# Design review: a helical minibinder against a GrpB family protein

The binder covers a helical surface of a GrpB family protein, where exposed hydrophobic side chains lie among acidic and basic ones. The design has 69 residues and meets this surface with its second and third helices. All structures here are models, and every effect on binding comes from a calculated interface score rather than a measurement.

Target sequence: MTREVRVVPYDNNWPNLFQQEVTRISNVLWREIVSVHHIGSTSIPGMSAKPIIDILLEVKDISEIDNYNNEMIALGYEPRGELGIPGRRYFSREELKDVRTHHVHTYQTDNIELERHLAFRDYMITHPDDVQVYSELKMVLARRFQWYIDGYISGKHLYMERMEKVAIEWYRSRDSYVNS

Starting binder sequence: ESPYEFLEKNKDEFKKDPELNRVYEALKEVLEEAKKKAKKSGKSGKKSKSLKRFEAAILRGLRNALIYN

Co-folded model of the target and the binder:
Amino acid sequence: MTREVRVVPYDNNWPNLFQQEVTRISNVLWREIVSVHHIGSTSIPGMSAKPIIDILLEVKDISEIDNYNNEMIALGYEPRGELGIPGRRYFSREELKDVRTHHVHTYQTDNIELERHLAFRDYMITHPDDVQVYSELKMVLARRFQWYIDGYISGKHLYMERMEKVAIEWYRSRDSYVNS
Amino acid sequence: ESPYEFLEKNKDEFKKDPELNRVYEALKEVLEEAKKKAKKSGKSGKKSKSLKRFEAAILRGLRNALIYN
């Protein structure tokens, strides 16, 4: 099945959609949750993106999350396990077939992946010129690969990975000053 | 160094890898469209402060793409 790649301008309603879904998830996982964060492109003002709400869950014990799979299914999520990242529990939700709306990334406290997600978000929020470049890049890739989602993903992912490394270095230097 | 100079100097490096080449081609198009928009809205040959910042950000993205390949 070929999916059209759709990149849309930042939508000021995305933070509200995040909050609504956090309420639903928290009603299920409250015993386990340490913190919840809006992450990914929809958490960054001015960022053009596929309209998918990425949610980061920090939890006490990642092994306990598997016990909640039936409750997450009842909320409309598909549990995807680690899906290539050891120590992650990943859930995806679609409103209609092939219309992905939410991703949930769940990690235990102190998992390095928490930093990667937060550093990228916080870096981009404070660097609007980089947001503009990444947004324009995504729009060009979406046009070039409108019916070839793997081409879009691979181009976007490479750029994002490089920026994540920049963001992590930036985040660690700021975080050390803030904590002192 | 301008992003145009960087693209030309390093085009063979970007072309060695299909994923890296996709970033190269896409950012080149981003840069060309930005230049076109600036030319339409202002006098030829004069760059606004916002365009200069945007070009600097593109150059950073291009450099970062090559550092880890």

Substitutions are always in the binder. The starting design is the first running best, and a variant's substitutions carry forward only if it improves on the running best.

## 1. Positions 57 and 69

Changing alanine 57 to tyrosine and asparagine 69 to leucine makes predicted affinity fall sharply. Ala57, in helix 3, rests against target Asp129, while the terminal Asn69 only grazes target Arg162. The variant has no reliable pose. A ring may not fit where a methyl group sat, but the two effects cannot be separated.

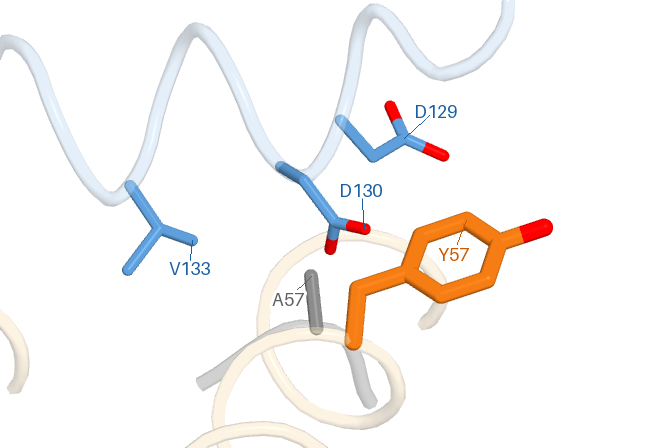
Alanine 57 to tyrosine, overlaid on the earlier pose near Asp129, Asp130 and Val133, with the old side chain gray, the new one orange and target residues blue. Dashes in these pictures mark polar contacts in a single prediction; the text goes by what most predictions agree on, which may be fewer bonds.

## 2. Positions 25, 63 and 64

With glutamate 25 to lysine, arginine 63 to glutamine and asparagine 64 to glutamate, the variant is predicted to bind much worse. Glu25 only brushes target Arg144, Arg63 has no lasting partner, and Asn64 skims target Arg162, Met163 and Val166. Such light contacts do not explain why the pose becomes uncertain, though Lys25 might repel Arg144.

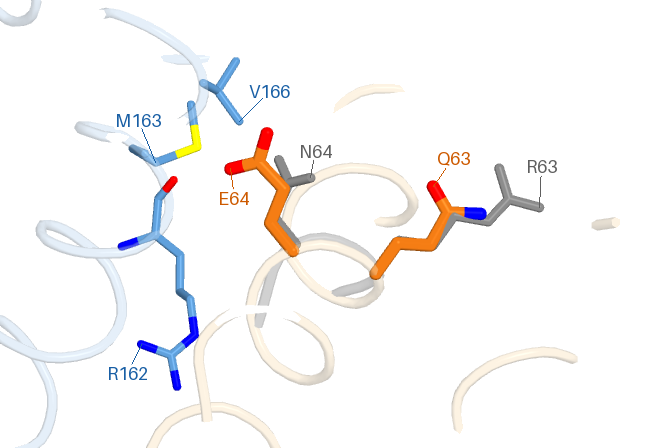
Asparagine 64 to glutamate and arginine 63 to glutamine, overlaid on the earlier pose near target Arg162, Met163 and Val166.

## 3. Positions 22 and 54

The variant combining arginine 22 to glutamate with phenylalanine 54 to tyrosine underperforms in silico. Arg22, in helix 2, lies against target Phe145 and Gly151 and hydrogen-bonds to Ser154; glutamate keeps only Phe145. Binder Glu19 also loses target Ser154, and binder Ala26 loses target Val140. Tyr54 retains target Gln132 and Val133. A carboxylate may suit the surface around Phe145 poorly, although the added hydroxyl could also matter.

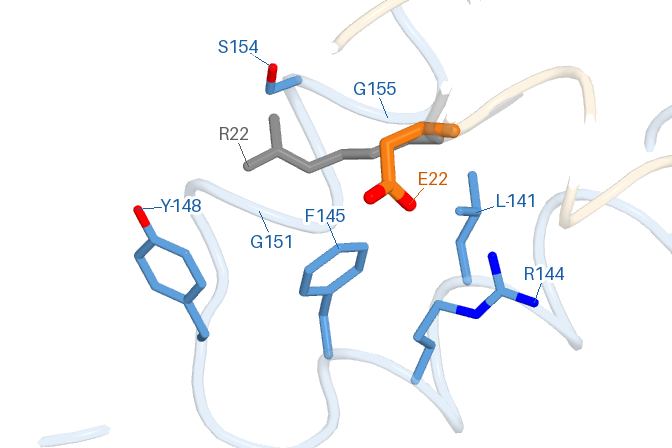
Arginine 22 to glutamate, with target residues including Phe145, Gly151 and Ser154.

## 4. Positions 29 and 30

Predicted affinity drops steeply with glutamate 29 to leucine and valine 30 to leucine. Glu29 lies on target Val140 and forms salt bridges with Arg143 and Arg144, while Val30 meets target Glu136. No dependable pose emerges. Leucine cannot pair with arginine, which is a plausible cause, as is extra bulk at position 30.

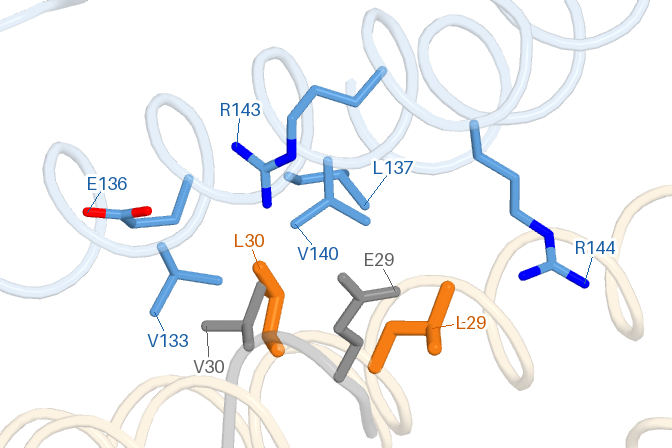
Glutamate 29 to leucine and valine 30 to leucine, with target Glu136, Val140, Arg143 and Arg144.

## 5. Position 27

Leucine 27 to tyrosine, on its own, is far inferior by the score. Leu27 nestles against target Leu137 and Tyr159, and the variant cannot be placed with confidence. This hydrophobic spot probably lacks room for a longer, rigid ring with a polar tip.

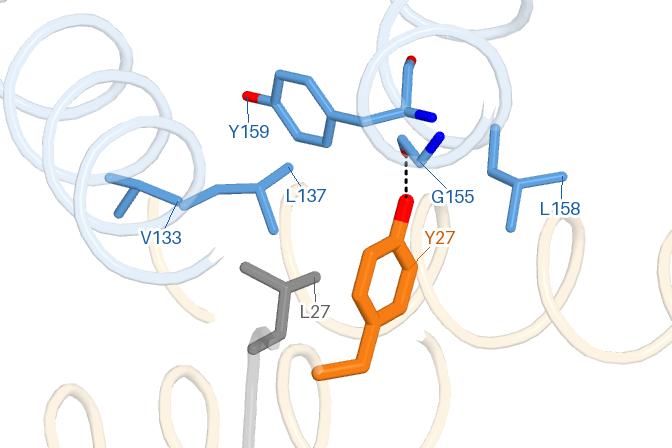
Leucine 27 to tyrosine, with target residues including Leu137 and Tyr159.

## 6. Position 22

Arginine 22 to tyrosine leaves predicted affinity about the same. The ring covers target Phe145, Gly151, Ser154 and Gly155 but gives up the hydrogen bond to Ser154. Binder Val23 shifts from target Leu158 to Gly155. Neither the positive charge nor that bond appears essential, and the running best stands.

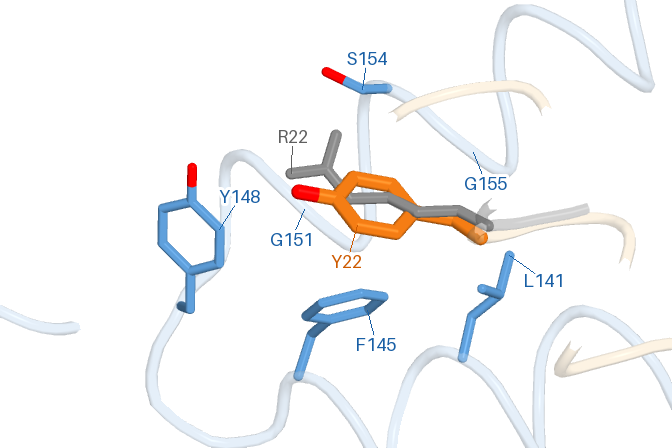
Arginine 22 to tyrosine, with target Phe145, Gly151, Ser154 and Gly155.

## 7. Positions 20, 26 and 54

Together, leucine 20 to isoleucine, alanine 26 to leucine and phenylalanine 54 to glutamine underperform badly in silico. The original residues sit on target Leu158, on Val140 and Leu141, and on Gln132 and Val133, respectively. The variant yields no trustworthy pose. Altered branching at 20, crowding at 26 or polarity at 54 could each be responsible.

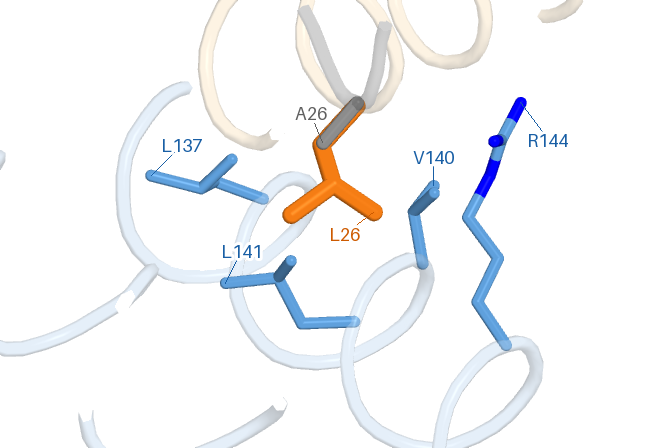
Alanine 26 to leucine, overlaid on the earlier pose near target Leu137, Val140, Leu141 and Arg144.

## 8. Positions 19, 26 and 57

A variant with glutamate 19 to leucine, alanine 26 to valine and alanine 57 to serine is predicted to bind far worse. Glu19 touches target Ser154, and both alanines sit directly against the target. Again the pose is unresolved. Enlarging either alanine has now twice accompanied a large loss, which suggests tight spaces, though neither is tested alone.

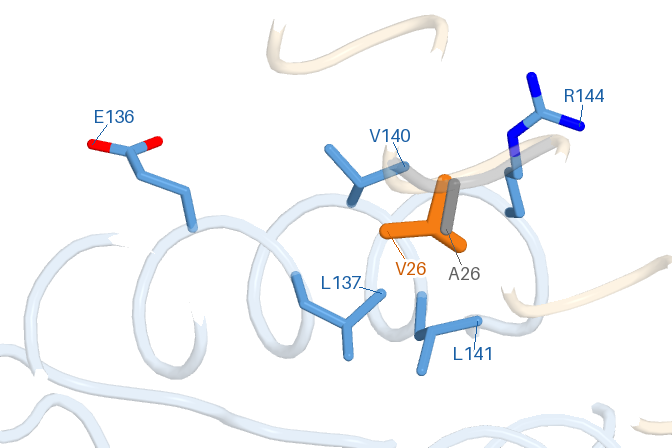
Alanine 26 to valine, overlaid on the earlier pose near target Leu137, Val140 and Leu141.

## 9. Position 23

Valine 23 to alanine makes predicted affinity plunge. Val23 leans on target Leu158, and the variant finds no convincing pose. Since variant 6 loses that particular contact harmlessly, the likelier reason is that valine fills space between the chains that alanine leaves empty.

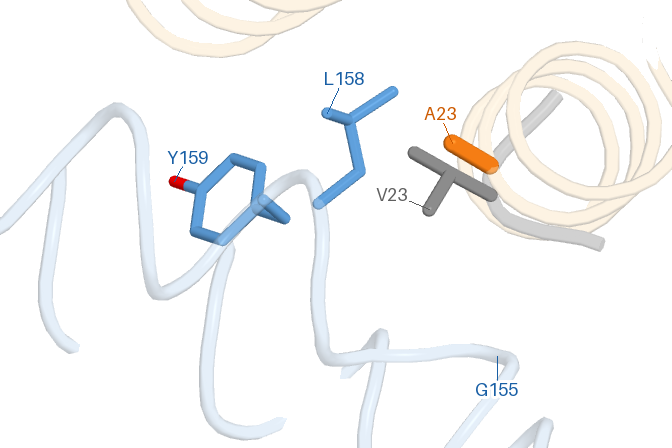
Valine 23 to alanine, with target Gly155, Leu158 and Tyr159.

## 10. Positions 54 and 58

Pairing phenylalanine 54 to methionine with isoleucine 58 to lysine gives a variant that is greatly inferior by the score. Both original side chains press on target Val133, and the new arrangement is too uncertain to read. Placing a charge against that valine is probably costly, but methionine's share is unknown.

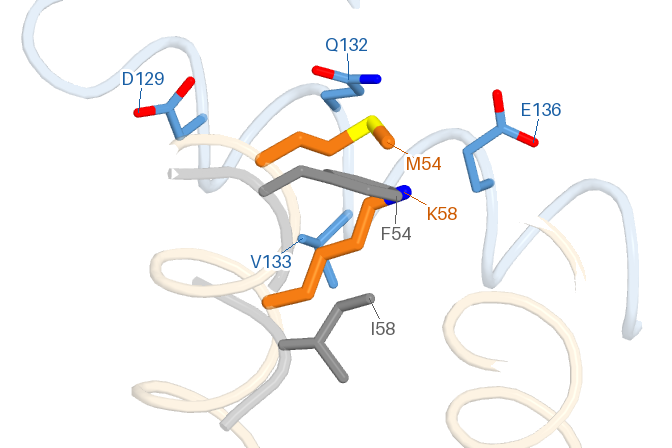
Phenylalanine 54 to methionine and isoleucine 58 to lysine, overlaid on the earlier pose near target Gln132 and Val133.

## 11. Position 37

With lysine 37 to arginine, the design is predicted to bind better. Lys37, in helix 2, has no consistent target contact, whereas arginine forms a salt bridge with target Glu136. The charge is unchanged, so the gain likely comes from the reach and broader hydrogen bonding of the guanidinium group. This variant becomes the running best.

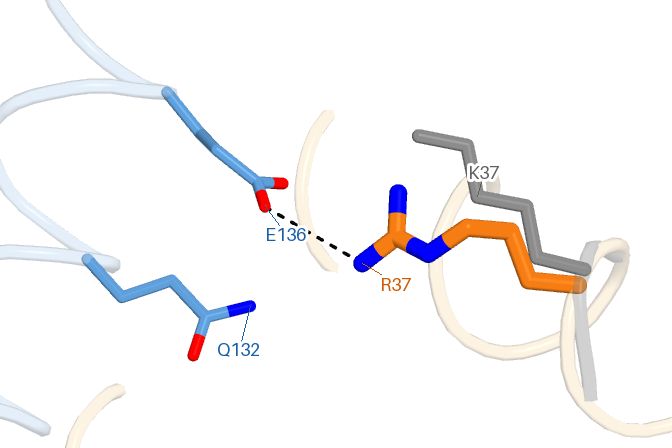
Lysine 37 to arginine, with target Gln132 and Glu136.

## 12. Positions 25 and 61

Predicted affinity rises with glutamate 25 to aspartate and glycine 61 to phenylalanine. Gly61, in helix 3, scarcely reaches target Tyr159; the ring lies against both Tyr159 and Arg162. Asp25 turns a glancing contact with target Arg144 into a salt bridge and a backbone hydrogen bond.

Helix 2 trades contacts as well. Binder Val30 gains target Val140, while binder Glu19, Arg22 and Val23 lose target Ser154, Phe145 and Leu158, respectively, and Glu19 nears the like-charged target Glu161. Filling the space above glycine plausibly helps, but neither substitution is isolated. Both carry forward.

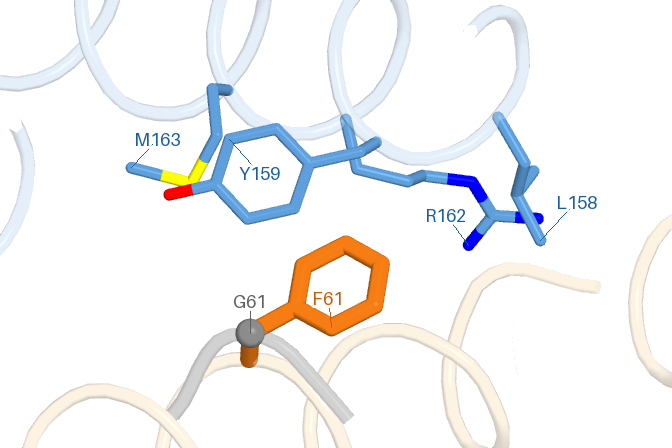
Glycine 61 to phenylalanine, with target Leu158, Tyr159, Arg162 and Met163.

## 13. Positions 19, 22 and 64

The variant with glutamate 19 to threonine, arginine 22 to isoleucine and asparagine 64 to alanine outperforms the running best in silico. Glu19 hydrogen-bonds to target His157 but sits near Glu161; neutral threonine rests on Ser154 and Leu158. Ile22 meets target Phe145, where arginine had been touching Ser154 and Gly155. Ala64 gives up a backbone hydrogen bond with target Arg162.

Binder Val23 gains target Gly155 and Leu158, and binder Ala57 gains target Asp130, while the Asp25 salt bridge disappears. Less repulsion and closer hydrophobic packing may outweigh the lost polar bonds. All three substitutions join the running best.

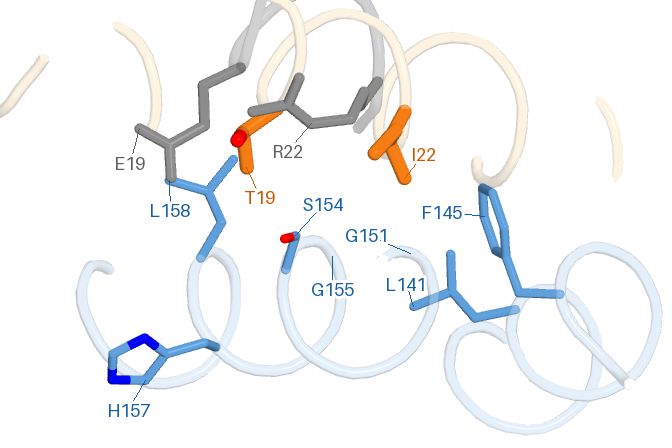
Glutamate 19 to threonine and arginine 22 to isoleucine, with target Phe145, Ser154, His157 and Leu158.

## 14. Position 25

Aspartate 25 to tyrosine is about level by the score. Either side chain only skirts target Arg144, so this position appears to contribute little in the current pose. Asp25 stays.

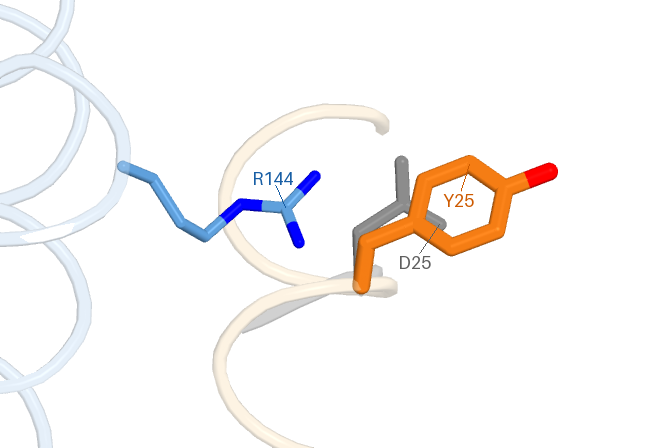
Aspartate 25 to tyrosine, with target Arg144.

## 15. Positions 23 and 61

Introducing valine 23 to tyrosine and phenylalanine 61 to leucine lowers predicted affinity severely. Tyr23 keeps target Leu158, exchanges Gly155 for Leu137 and Tyr159, and hydrogen-bonds to the Tyr159 backbone. Leu61 holds target Tyr159 and Met163 but loses Leu158 and Arg162. Binder Leu20 and Ala26 come away from target Leu158 and Leu141. Despite its new contacts, tyrosine may wedge helix 2 outward, while leucine covers less than phenylalanine.

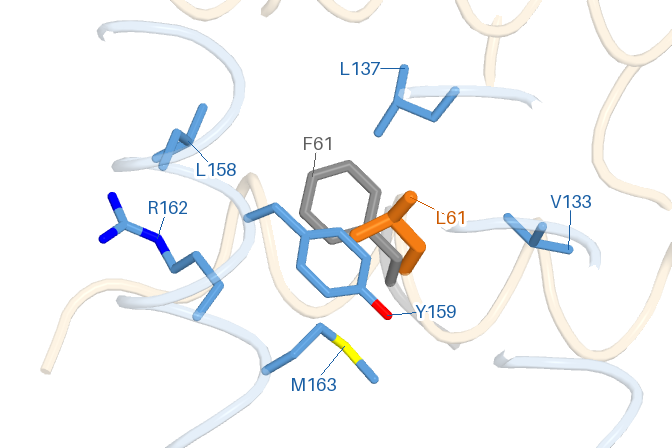
Phenylalanine 61 to leucine, with target Leu158, Tyr159, Arg162 and Met163.

## 16. Positions 58 and 60

Isoleucine 58 to valine with arginine 60 to glutamate underperforms heavily in silico. Ile58 sits on target Val133, and Arg60 makes a hydrogen bond to target Tyr123 and a salt bridge with Asp130. The variant has no credible pose. Reversing the charge beside Asp130 is the likelier cause, though a shorter side chain at 58 may add to it.

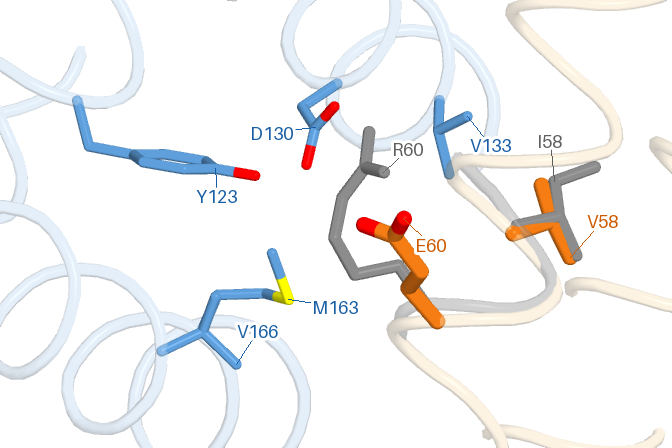
Isoleucine 58 to valine and arginine 60 to glutamate, overlaid on the earlier pose near target Tyr123, Asp130 and Val133.

## 17. Position 54

With phenylalanine 54 to leucine, the design is predicted to bind about equally well. Leucine keeps target Gln132 and Val133 but misses Glu136, and binder Phe61 loses target Leu158. An aromatic ring seems unnecessary at 54, although the running best keeps it.

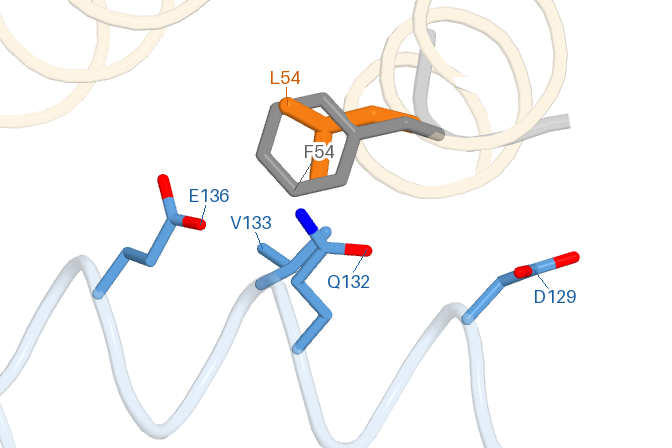
Phenylalanine 54 to leucine, with target Gln132, Val133 and Glu136.

## What this target wants from a binder

The best design is variant 13, which carries Thr19, Ile22, Asp25, Arg37, Phe61 and Ala64. It has a confidently modelled interface and is predicted to bind far better than the start.

Final binder sequence: ESPYEFLEKNKDEFKKDPTLNIVYDALKEVLEEAKKRAKKSGKSGKKSKSLKRFEAAILRFLRAALIYN

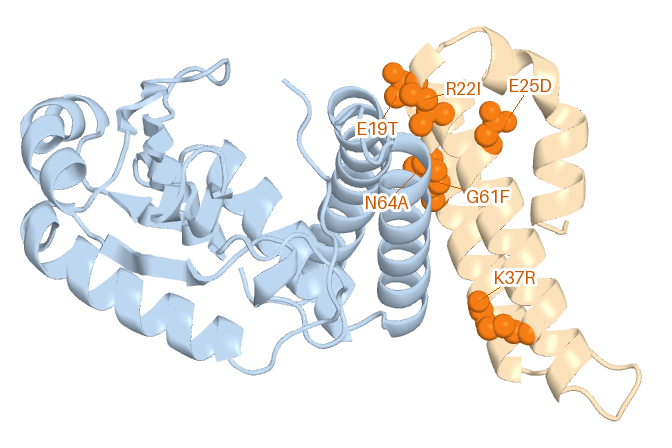
The final complex, with the target pale blue, the binder pale orange and side chains that differ from the start as orange spheres.

The predictions favor a closely fitted hydrophobic center. Binder Val23 and Leu27 meet target Leu158 and Leu137, and these positions have the clearest evidence for needing medium-sized aliphatic side chains. Evidence from combined substitutions supports Leu20 on target Leu158, Ile58 on Val133, Phe61 across Leu158, Tyr159, Arg162 and Met163, and alanines at 26 and 57. Position 54 accepts phenylalanine or leucine. Neutral residues suit 19 and 22, and position 25 takes aspartate or tyrosine.

Around that center, the models favor complementary charges. Binder Glu29 pairs with target Arg143 and Arg144, and binder Arg37, Arg53 and Arg60 pair with target Glu136, Asp129 and Asp130, respectively. Arg37 is the only gain shown by a lone substitution. Binder Ala65 and Tyr68 complete the interface with hydrogen bonds to target Arg162 and Glu169.

The predictions argue most directly against shrinking Val23 or putting tyrosine at 27. They also caution against enlarging Val23 or the alanines at 26 and 57, placing a charge at 58, and removing or reversing the charges at 29 and 60.